# Fitting a nanobody to a bacterial dehydratase

A surface that mixes charged and oily groups asks two things of a binder. It must cover the hydrocarbon closely enough to displace water, while leaving each charge either wet or paired with a suitable partner. This site on a putative bacterial pterin-4-alpha-carbinolamine dehydratase poses that problem: its helices carry glutamates and arginines among leucines and alanines, with the N-terminal loop alongside.

The binder is a nanobody, and each mutant is made from, and compared with, the best design so far, called the current lead. All structures and outcomes here are computed predictions, untested by experiment.

Target sequence: MSAPDNHVLDQDELRAALERLDGWTLEGDRLRKRFELADFRAAIAFMVRVAFDAERLGHHPNWSNVYKTVDVEIWSHDLGGVSALCVELAQAMDDAAASSR

Starting nanobody: EVQLVESGGGVVQPGGSLRLSCAASGFDFSRYFMSWVRQAPGKGPEWVSYITAYMDIKRYADSVKGRFTISRDNSKNTLYLQMNSLRPEDTALYYCAKPGEGDGEGVLDLSSQGTLVTVSS

Backbone model:
């Protein structure tokens, strides 16, 4: 049994989510954030921690790492926008970054 | 081991209310979105509602919008479904579900026993 369609968030839901999230922006139909970790090892540890969250949610970021920087973009390909799972993953990433020192 | 135990079902008249509970153990409840699913006699499973783990986003099937409210208490590892204005077509076995992990986005594990709700005069 699959969960029903993960909907694209409406404007009020997106606004509320962005207010709760830390430093994410909505650019087109996608959430974006640049994470600056303490060093390369912290950046890798952050990405590994997020990998567990992404698998648990069944939703994965489009991201890249250069040294201590991780650039992130999240959207739903199937829905063509930002869904509940997108903002759930964004919050999990904020939590993971807060734990990495 | 993962355990989901539902309670709160029973027999009510149309227009009545029930509150279902789902006690979770064996996994980190606070990290998973949770769902209610129901199965009416002779029918396949029907998704009813979900609530997300972090952002408290709630969704409902059209058939129950405005009548049912999902909630969770992470400190008690418990999921709730408040059902108001019940109708005979709400008669079903109700169970909570957590998503499976891995490649199956949103796939629900329906291994619990459920709690029976019967809406009848």
């Amino acid at each position: 049994m699959s969960a029903p369609d993960n909907h694209v968030l409406d404007q009020d839901e997106l606004r509320a989510a962005l207010e709760r999230l830390d430093g994410w922006t909505l650019e087109g139909d996608r959430l974006r954030k640049r994470f600056e970790l303490a060093d390369f090892r912290a950046a890798i540890a952050f990405m590994v921690r997020v990998a567990f969250d992404a698998e648990r949610l069944g939703h994965h970021p489009n991201w890249s790492n250069v040294y201590k920087t991780v650039d992130v973009e999240i959207w739903s390909h199937d829905l063509g926008g930002v869904s509940a799972l997108c903002v759930e993953l964004a919050q999990a990433m904020d939590d993971a970054a807060a734990s990495s020192r | 081991e993962v355990q989901l135990v539902e309670s709160g079902g029973g027999v009510v008249q149309p227009g009545g209310s029930l509150r279902l509970s789902c006690a979770a153990s064996g996994f980190d409840f606070s990290r998973y979105f949770m769902s209610w699913v129901r199965q009416a006699p002779g029918k396949g499973p029907e998704w009813v509602s979900y609530i997300t783990a972090y952002m408290d986003i709630k969704r409902y099937a059209d058939s129950v919008k405005g009548r049912f409210t999902i909630s969770r208490d992470n400190s008690k590892n418990t999921l709730y479904l408040q059902m108001n204005s019940l109708r005979p077509e709400d008669t079903a076995l109700y169970y909570c579900a957590k998503p499976g992990e891995g490649d199956g986005e949103g796939v629900l594990d329906l291994s619990s026993q459920g709690t029976l709700v019967t809406v009848s005069s």

Residues are numbered sequentially along each chain, rather than by an antibody scheme. At the start, binder residues 52 to 55 gather around target Glu88, while binder Arg31, Tyr32 and Glu101 lie against target Arg56. Binder Val37, Trp47, Leu108 and Leu110 meet the target's N terminus.

1. Put simply, p.Met55Phe is predicted to make this binder stick to the target more tightly. Methionine and phenylalanine both nestle among target Ala17, Arg20, Leu21, Val87, Glu88 and Gln91. A backbone hydrogen bond to Glu88 survives, while one to Arg20 goes. The rigid ring probably fills this pocket, lined by apolar side chains and the carbon stems of polar ones, better than flexible methionine. This mutant becomes the current lead.

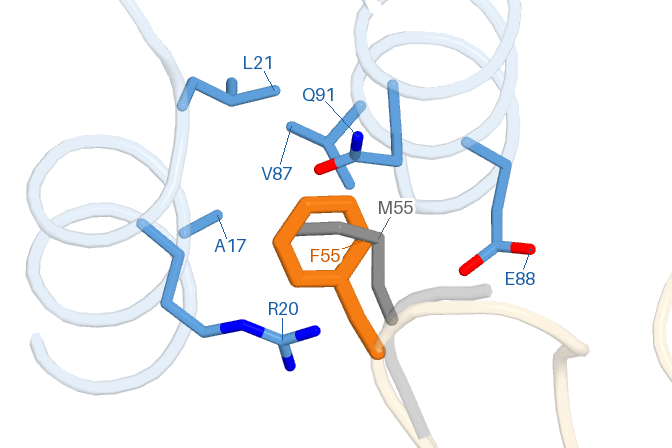
Binder change p.Met55Phe among target Ala17, Arg20, Leu21, Val87, Glu88 and Gln91, with the old side chain gray, the new one orange and target residues blue. Each close-up shows one of several predicted models, with close polar atoms joined by dashes; only those that persist from model to model count as bonds in the text.

2. The form carrying p.Tyr32Arg, p.Tyr54Glu, p.Phe55Arg and p.Glu101Asp is expected to grip the target far less tightly. In the current lead, binder Tyr32 and Glu101 touch target Arg56, binder Tyr54 lies against target Glu88 and Gln91, and Phe55 fills the pocket. The mutant cannot be placed reliably. An acid beside target Glu88 and a charge in the pocket are both plausible costs, though neither is isolated. The changes are dropped.

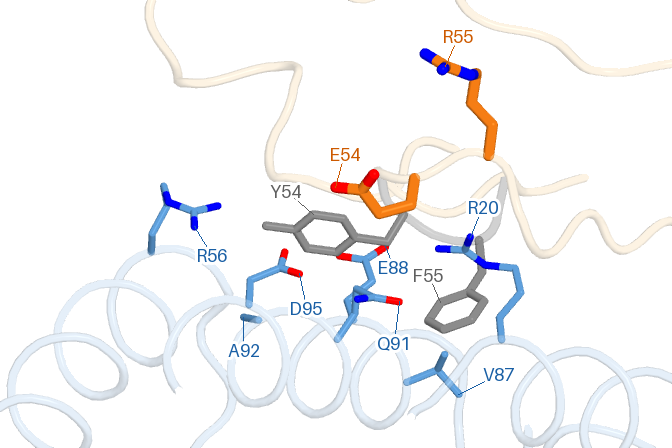
Binder changes p.Tyr54Glu and p.Phe55Arg near target Arg20, Arg56, Val87, Glu88 and Gln91.

3. The complex with the binder bearing p.Ile57Leu and p.Val107Met is predicted to be about as tight as with the current lead. Binder Leu57 keeps isoleucine's contacts with target Leu9 and Ala84 and also reaches Glu13. Binder Met107 rests on target Ser2, which valine only grazed. The added contacts bring no evident benefit, and neither change is kept.

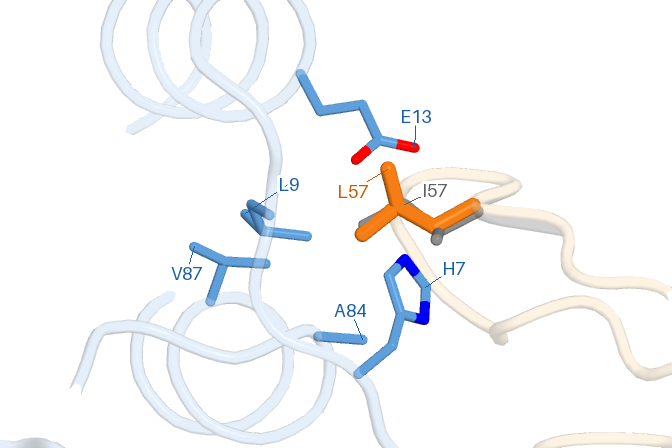
Binder change p.Ile57Leu beside target His7, Leu9, Glu13, Ala84 and Val87.

4. Together, p.Tyr54Phe and p.Gly106Ile leave predicted binding much as before. Without its hydroxyl, binder residue 54 loses a hydrogen bond to target Arg56, but keeps its backbone bonds to target Arg20 and Glu88. Binder Ile106 finds no lasting contact where glycine brushed the target's N terminus. The hydroxyl appears dispensable, and the current lead stays.

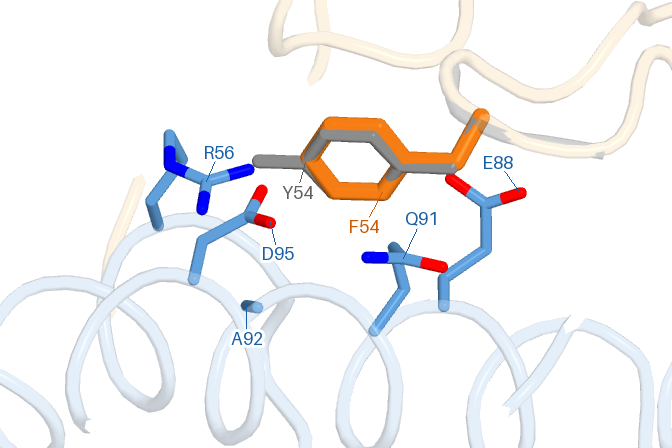
Binder change p.Tyr54Phe near target Arg56, Glu88, Gln91, Ala92 and Asp95.

5. The p.Arg31Lys and p.Thr52Ser form is modelled to grip more tightly. Binder Lys31 gives up arginine's salt bridge to target Asp53, but stays against target Arg56 without the close approach of two positive charges. Binder Ser52 keeps threonine's hydrogen bond to target Glu88. Binder Phe33 now settles against target Leu57, Ala84 and Glu88, while binder Tyr54 loses its bond to Arg56. Less repulsion or closer seating could explain the gain. Both changes carry forward.

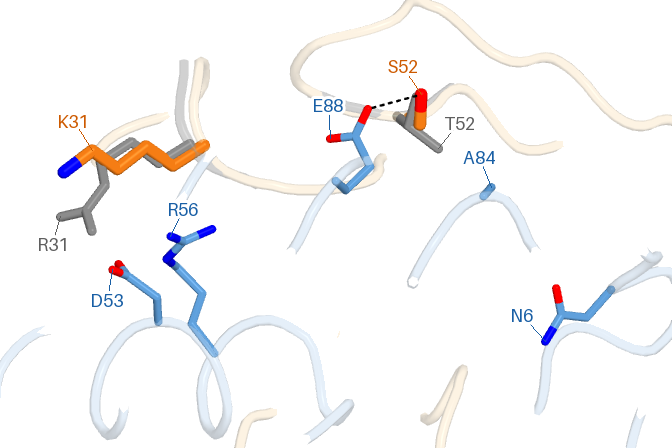
Binder changes p.Arg31Lys and p.Thr52Ser with target Asp53, Arg56, Ala84 and Glu88.

6. With p.Phe33Tyr and p.Arg59Ser, the computed complex is looser than with the current lead. Binder Phe33 touches target Leu57, Ala84, Leu85 and Glu88; tyrosine retains only Leu85 and adds Ala3. Binder Ser59 hydrogen-bonds to target Asn6, but forfeits arginine's salt bridge to target Glu13 and its contact with His7. A hydroxyl may suit the oily patch poorly, and the lost charge pair may matter too. Neither change stays.

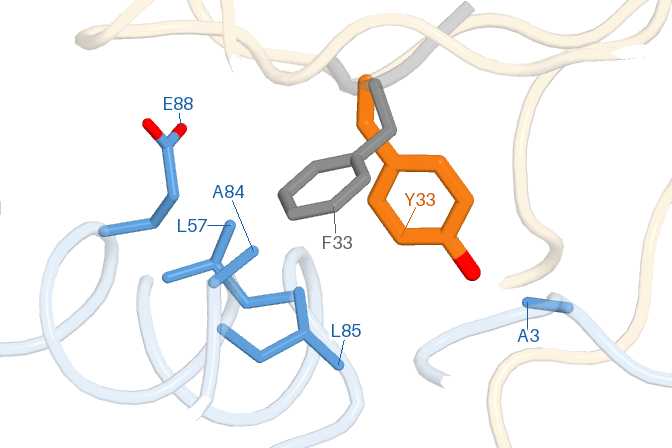
Binder change p.Phe33Tyr among target Ala3, Leu57, Ala84, Leu85 and Glu88.

7. Making p.Glu105Thr and p.Leu108Arg is expected to leave the binder sticking about as before. Binder Glu105 only skims target Ser2 and Gly58, whereas binder Leu108 holds target Met1 through packing and a backbone hydrogen bond. Neither replacement keeps a steady contact, and binder Gly106 loses its bond to target Ala3. These links to the tip of the target chain seem to contribute little. The current lead is unchanged.

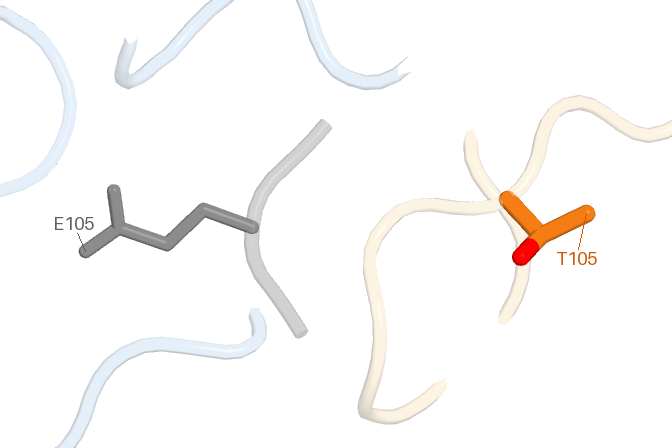
Binder change p.Glu105Thr, with the old binder laid onto the new pose and no target residue close enough to draw.

8. The binder with p.Tyr54Ser and p.Glu105Leu has a tighter predicted grip. Binder Ser54 trades the ring's packing for a side-chain hydrogen bond to target Glu88, keeping the backbone bonds to Arg20 and Glu88. Binder Leu105 lies against target Pro4 and Asn6, where glutamate hardly engaged the target. Binder Gly102 also gains a backbone bond to target Arg56, though some packing elsewhere is lost. Either change could be responsible, and both join the current lead.

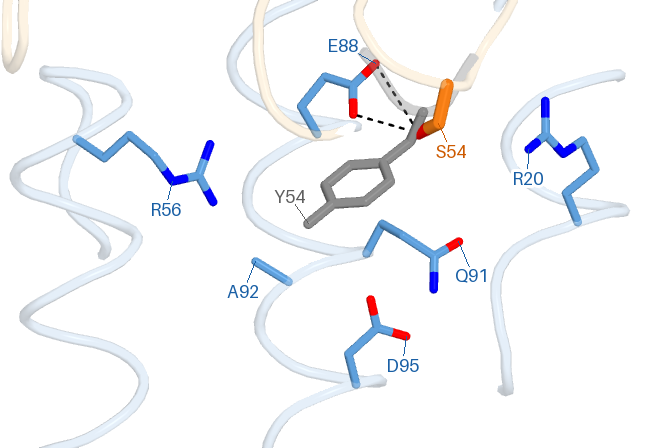
Binder change p.Tyr54Ser near target Arg20, Arg56, Glu88 and Gln91.

9. The complex bearing p.Ala53Pro and p.Gly100Leu is computed to be tighter than with the current lead. Binder Pro53 presses against target Glu88, replacing alanine's backbone hydrogen bond. Binder Leu100 has no steady partner where glycine grazed target Arg56, but binder Asp103 gains a backbone bond to Arg56 as binder Lys31 lets go. Binder Arg59 also picks up target His7 and Val8. Both changes restrict backbone freedom, so they may help by shaping the loops. Both are kept.

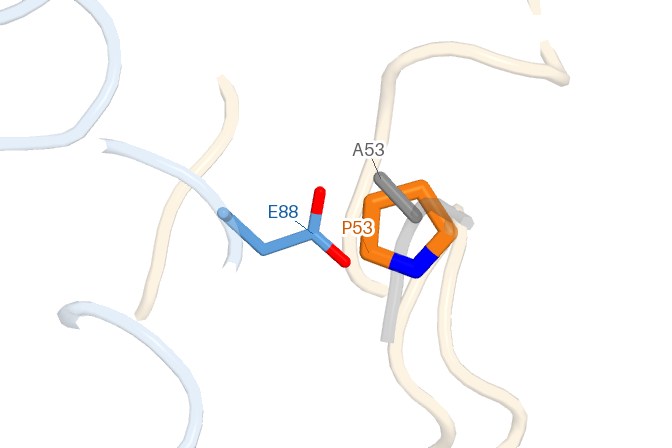
Binder change p.Ala53Pro beside target Glu88.

10. On its own, p.Ser52Asp is predicted to make the binder stick far less tightly. Binder Ser52 only lightly touches target Glu88 in the current lead, yet with aspartate no dependable bound arrangement emerges. The likely cause is repulsion between neighbouring carboxylates with little room to separate. Even a position with little contact can be demanding.

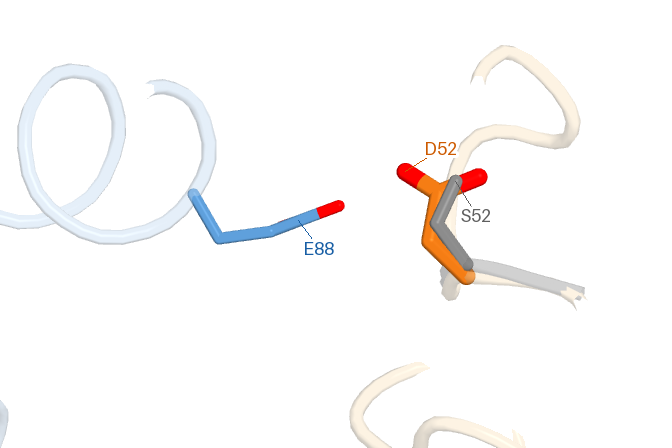
Binder change p.Ser52Asp beside target Glu88, with the mutant laid onto the earlier design's pose.

11. The p.Asp109Glu form is expected to grip about as tightly as the current lead. Neither acid makes lasting contact with the target, so lengthening the side chain while preserving its charge probably alters little. Binder Leu110 slips off target Met1 at no apparent cost. The change is not retained.

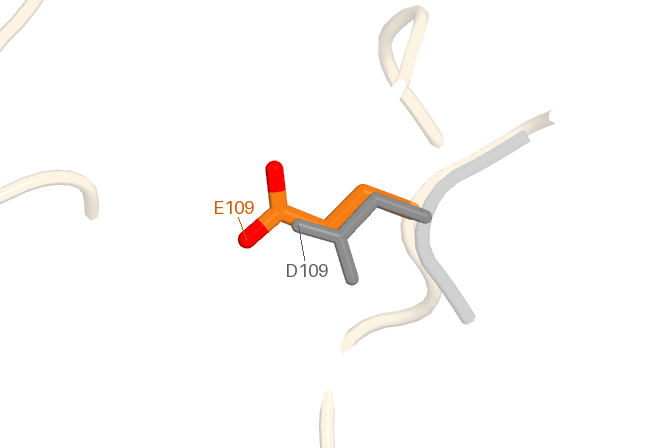
Binder change p.Asp109Glu, with no target residue near enough to draw.

12. With p.Ser52Arg and p.Phe55His, the modelled complex is far looser than with the current lead. The changes replace a small binder residue beside target Glu88 and the ring in the pocket, and the mutant has no trustworthy placement. Arginine may be too bulky despite its complementary charge, and histidine may be too polar for target Leu21 and Val87. Their effects cannot be separated, and both are discarded.

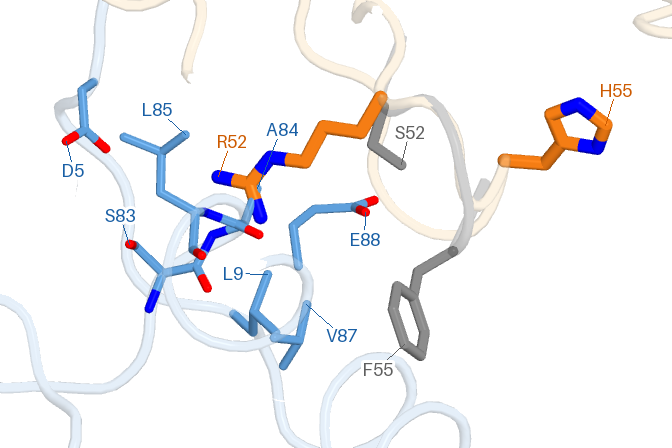
Binder changes p.Ser52Arg and p.Phe55His, laid onto the earlier design's pose, near target Leu9, Ala84, Leu85, Val87 and Glu88.

13. The pair p.Asp103Glu and p.Gly106Ser is predicted to make the binder stick less tightly. Binder Asp103 holds target Arg56 by a salt bridge, packing and a backbone hydrogen bond, all of which glutamate loses. Binder Ser106 lacks glycine's backbone bond to target Ala3, and binder Leu105 leaves target Asp5 and Leu85. Binder Lys31 returns to Arg56, apparently without making up for a disturbed loop. The current lead stands.

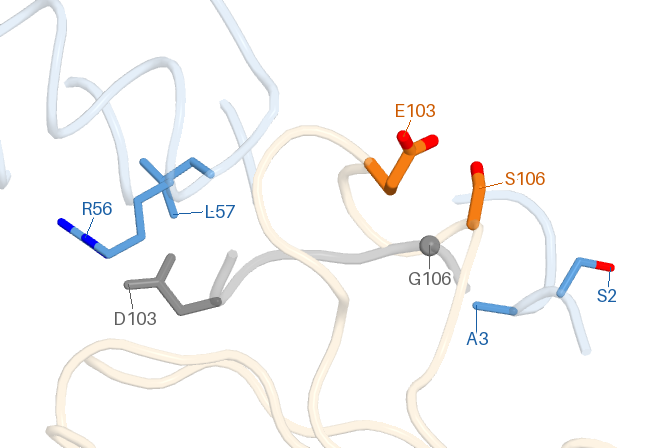
Binder changes p.Asp103Glu and p.Gly106Ser with target Ser2, Ala3, Arg56 and Leu57.

14. The form combining p.Tyr50Phe, p.Asp56Gly, p.Glu101Asp and p.Val107Glu is computed to grip more tightly. Binder Phe50 sits against target Ala3, Pro4 and Asn6, where tyrosine made only glancing contact. Binder Gly56 grazes target Glu88, binder Asp101 grazes target Glu55 and Arg56, and binder Glu107 has no steady partner. Binder Lys31 regains target Arg56 as Asp103 loses its bonds there. Better ring packing or removal of an acid near Glu88 might help, but no change can be credited alone. All four carry forward.

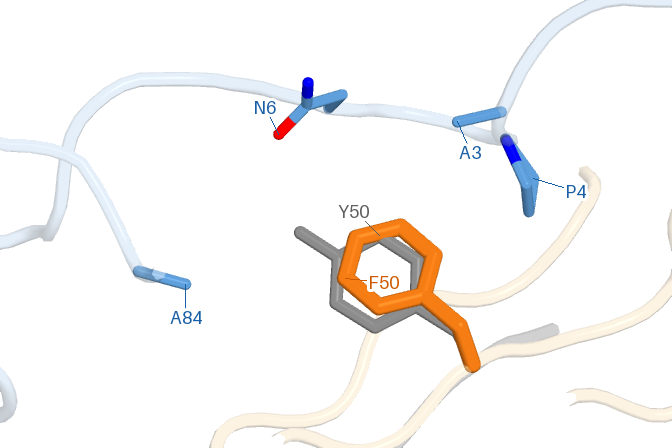
Binder change p.Tyr50Phe near target Ala3, Pro4, Asn6 and Ala84.

15. The complex bearing p.Leu105Asp is expected to be looser than with the current lead. Binder Leu105 by now rests on target Leu85, whereas aspartate merely brushes target Ser2. Binder Phe50 and Arg59 also lose some hold on the target's N-terminal loop. A short, charged side chain is presumably a poor partner for leucine's hydrocarbon, and Leu105 stays.

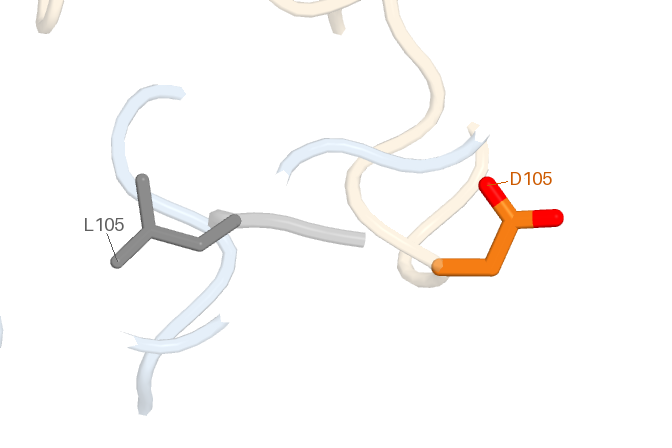
Binder change p.Leu105Asp, with the old binder laid onto the new pose and no target residue within drawing range.

16. Introducing p.Ser54Asn and p.Arg59Asn makes predicted binding far weaker. Binder Asn54 still hydrogen-bonds to target Glu88 but loses serine's backbone bonds to Arg20 and Glu88. Binder Asn59 touches target His7, without arginine's hydrogen bonds there, its contact with Asp5 or its salt bridge to Glu13. The whole binder shifts, suggesting that these anchors together help set its position. Both changes are rejected.

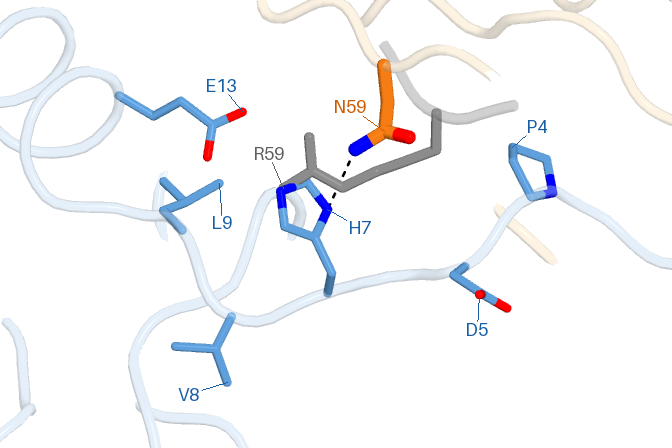
Binder change p.Arg59Asn near target Asp5, His7, Val8 and Glu13.

17. The p.Phe33Leu and p.Ser54Trp form is modelled to grip less tightly. Binder Leu33 scarcely reaches target Leu85, while phenylalanine spans target Leu57, Ala84, Leu85 and Glu88. Binder Trp54 keeps the backbone bonds but exchanges serine's side-chain bond to target Glu88 for a bond and packing with Gln91. Uncovering the oily patch is a plausible cost, although tryptophan may contribute. The current lead remains.

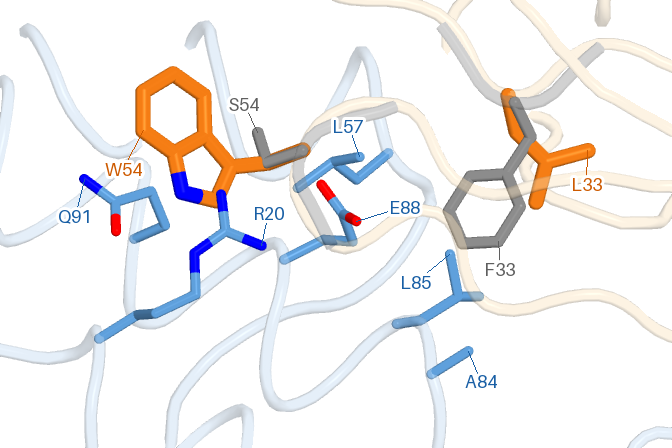
Binder changes p.Phe33Leu and p.Ser54Trp with target Arg20, Leu57, Ala84, Leu85, Glu88 and Gln91.

18. The complex bearing p.Phe55Trp is predicted to be far looser than with the current lead. Binder Trp55 retains phenylalanine's pocket contacts except target Gln91, and binder Lys65 gains packing against target Asp5. These small differences do not explain so large a drop, though the bigger ring may fit only with strain. Phe55 is retained.

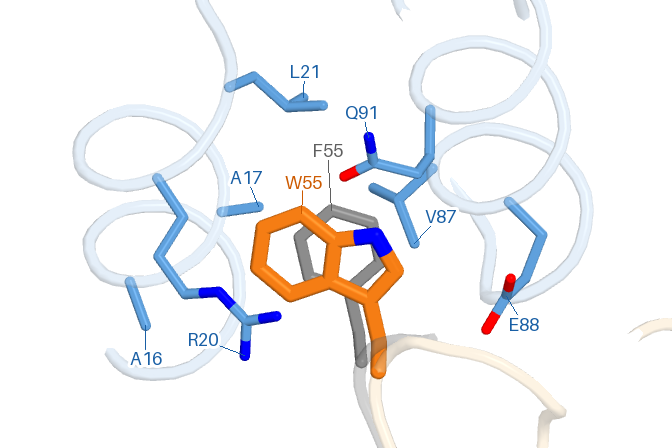
Binder change p.Phe55Trp among target Ala17, Arg20, Leu21, Val87, Glu88 and Gln91.

The best design overall is mutant 14, predicted to bind far more tightly than the starting nanobody, with a confidently modelled interface. It carries p.Arg31Lys, p.Tyr50Phe, p.Thr52Ser, p.Ala53Pro, p.Tyr54Ser, p.Met55Phe, p.Asp56Gly, p.Gly100Leu, p.Glu101Asp and p.Glu105Leu.

Final nanobody: EVQLVESGGGVVQPGGSLRLSCAASGFDFSKYFMSWVRQAPGKGPEWVSFISPSFGIKRYADSVKGRFTISRDNSKNTLYLQMNSLRPEDTALYYCAKPLDGDGLGELDLSSQGTLVTVSS

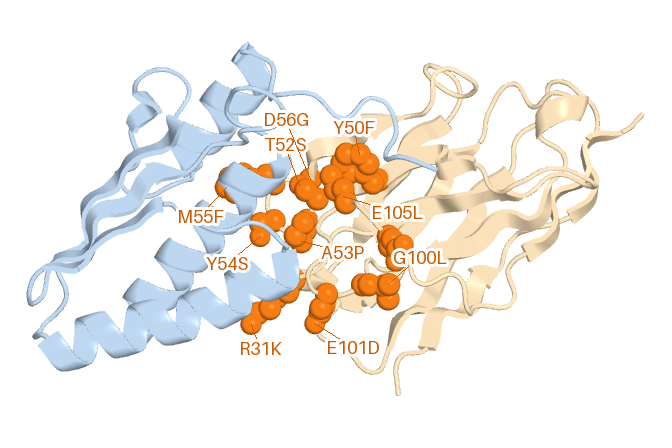
The whole final complex, with the target pale blue, the binder pale orange and side chains that differ from the start as orange spheres.

What does this target want from a binder? The predictions favor apolar side chains of closely matched size. The clearest cases are binder Phe55, in the pocket by target Ala17, Leu21 and Val87, and binder Leu105 against target Leu85. Evidence from combined changes also favors binder Phe33 over target Leu57, Ala84 and Leu85, and binder Phe50 against the N-terminal loop.

Around target Glu88, they favor a compact, uncharged turn that offers hydrogen bonds, as binder Ser52, Pro53 and Ser54 together do. They also favor a long, positive side chain at binder position 59, where arginine reaches both target His7 and Glu13, although it is never replaced alone. Target Arg56 accepts varying partners, and some contacts with target Met1 appear expendable.

The predictions argue most directly against aspartate at binder positions 52 and 105 and tryptophan at 55. With less certainty, they discourage polar or charged residues at 55, bulk at 52, shorter side chains at 59 and replacing the phenylalanine at 33.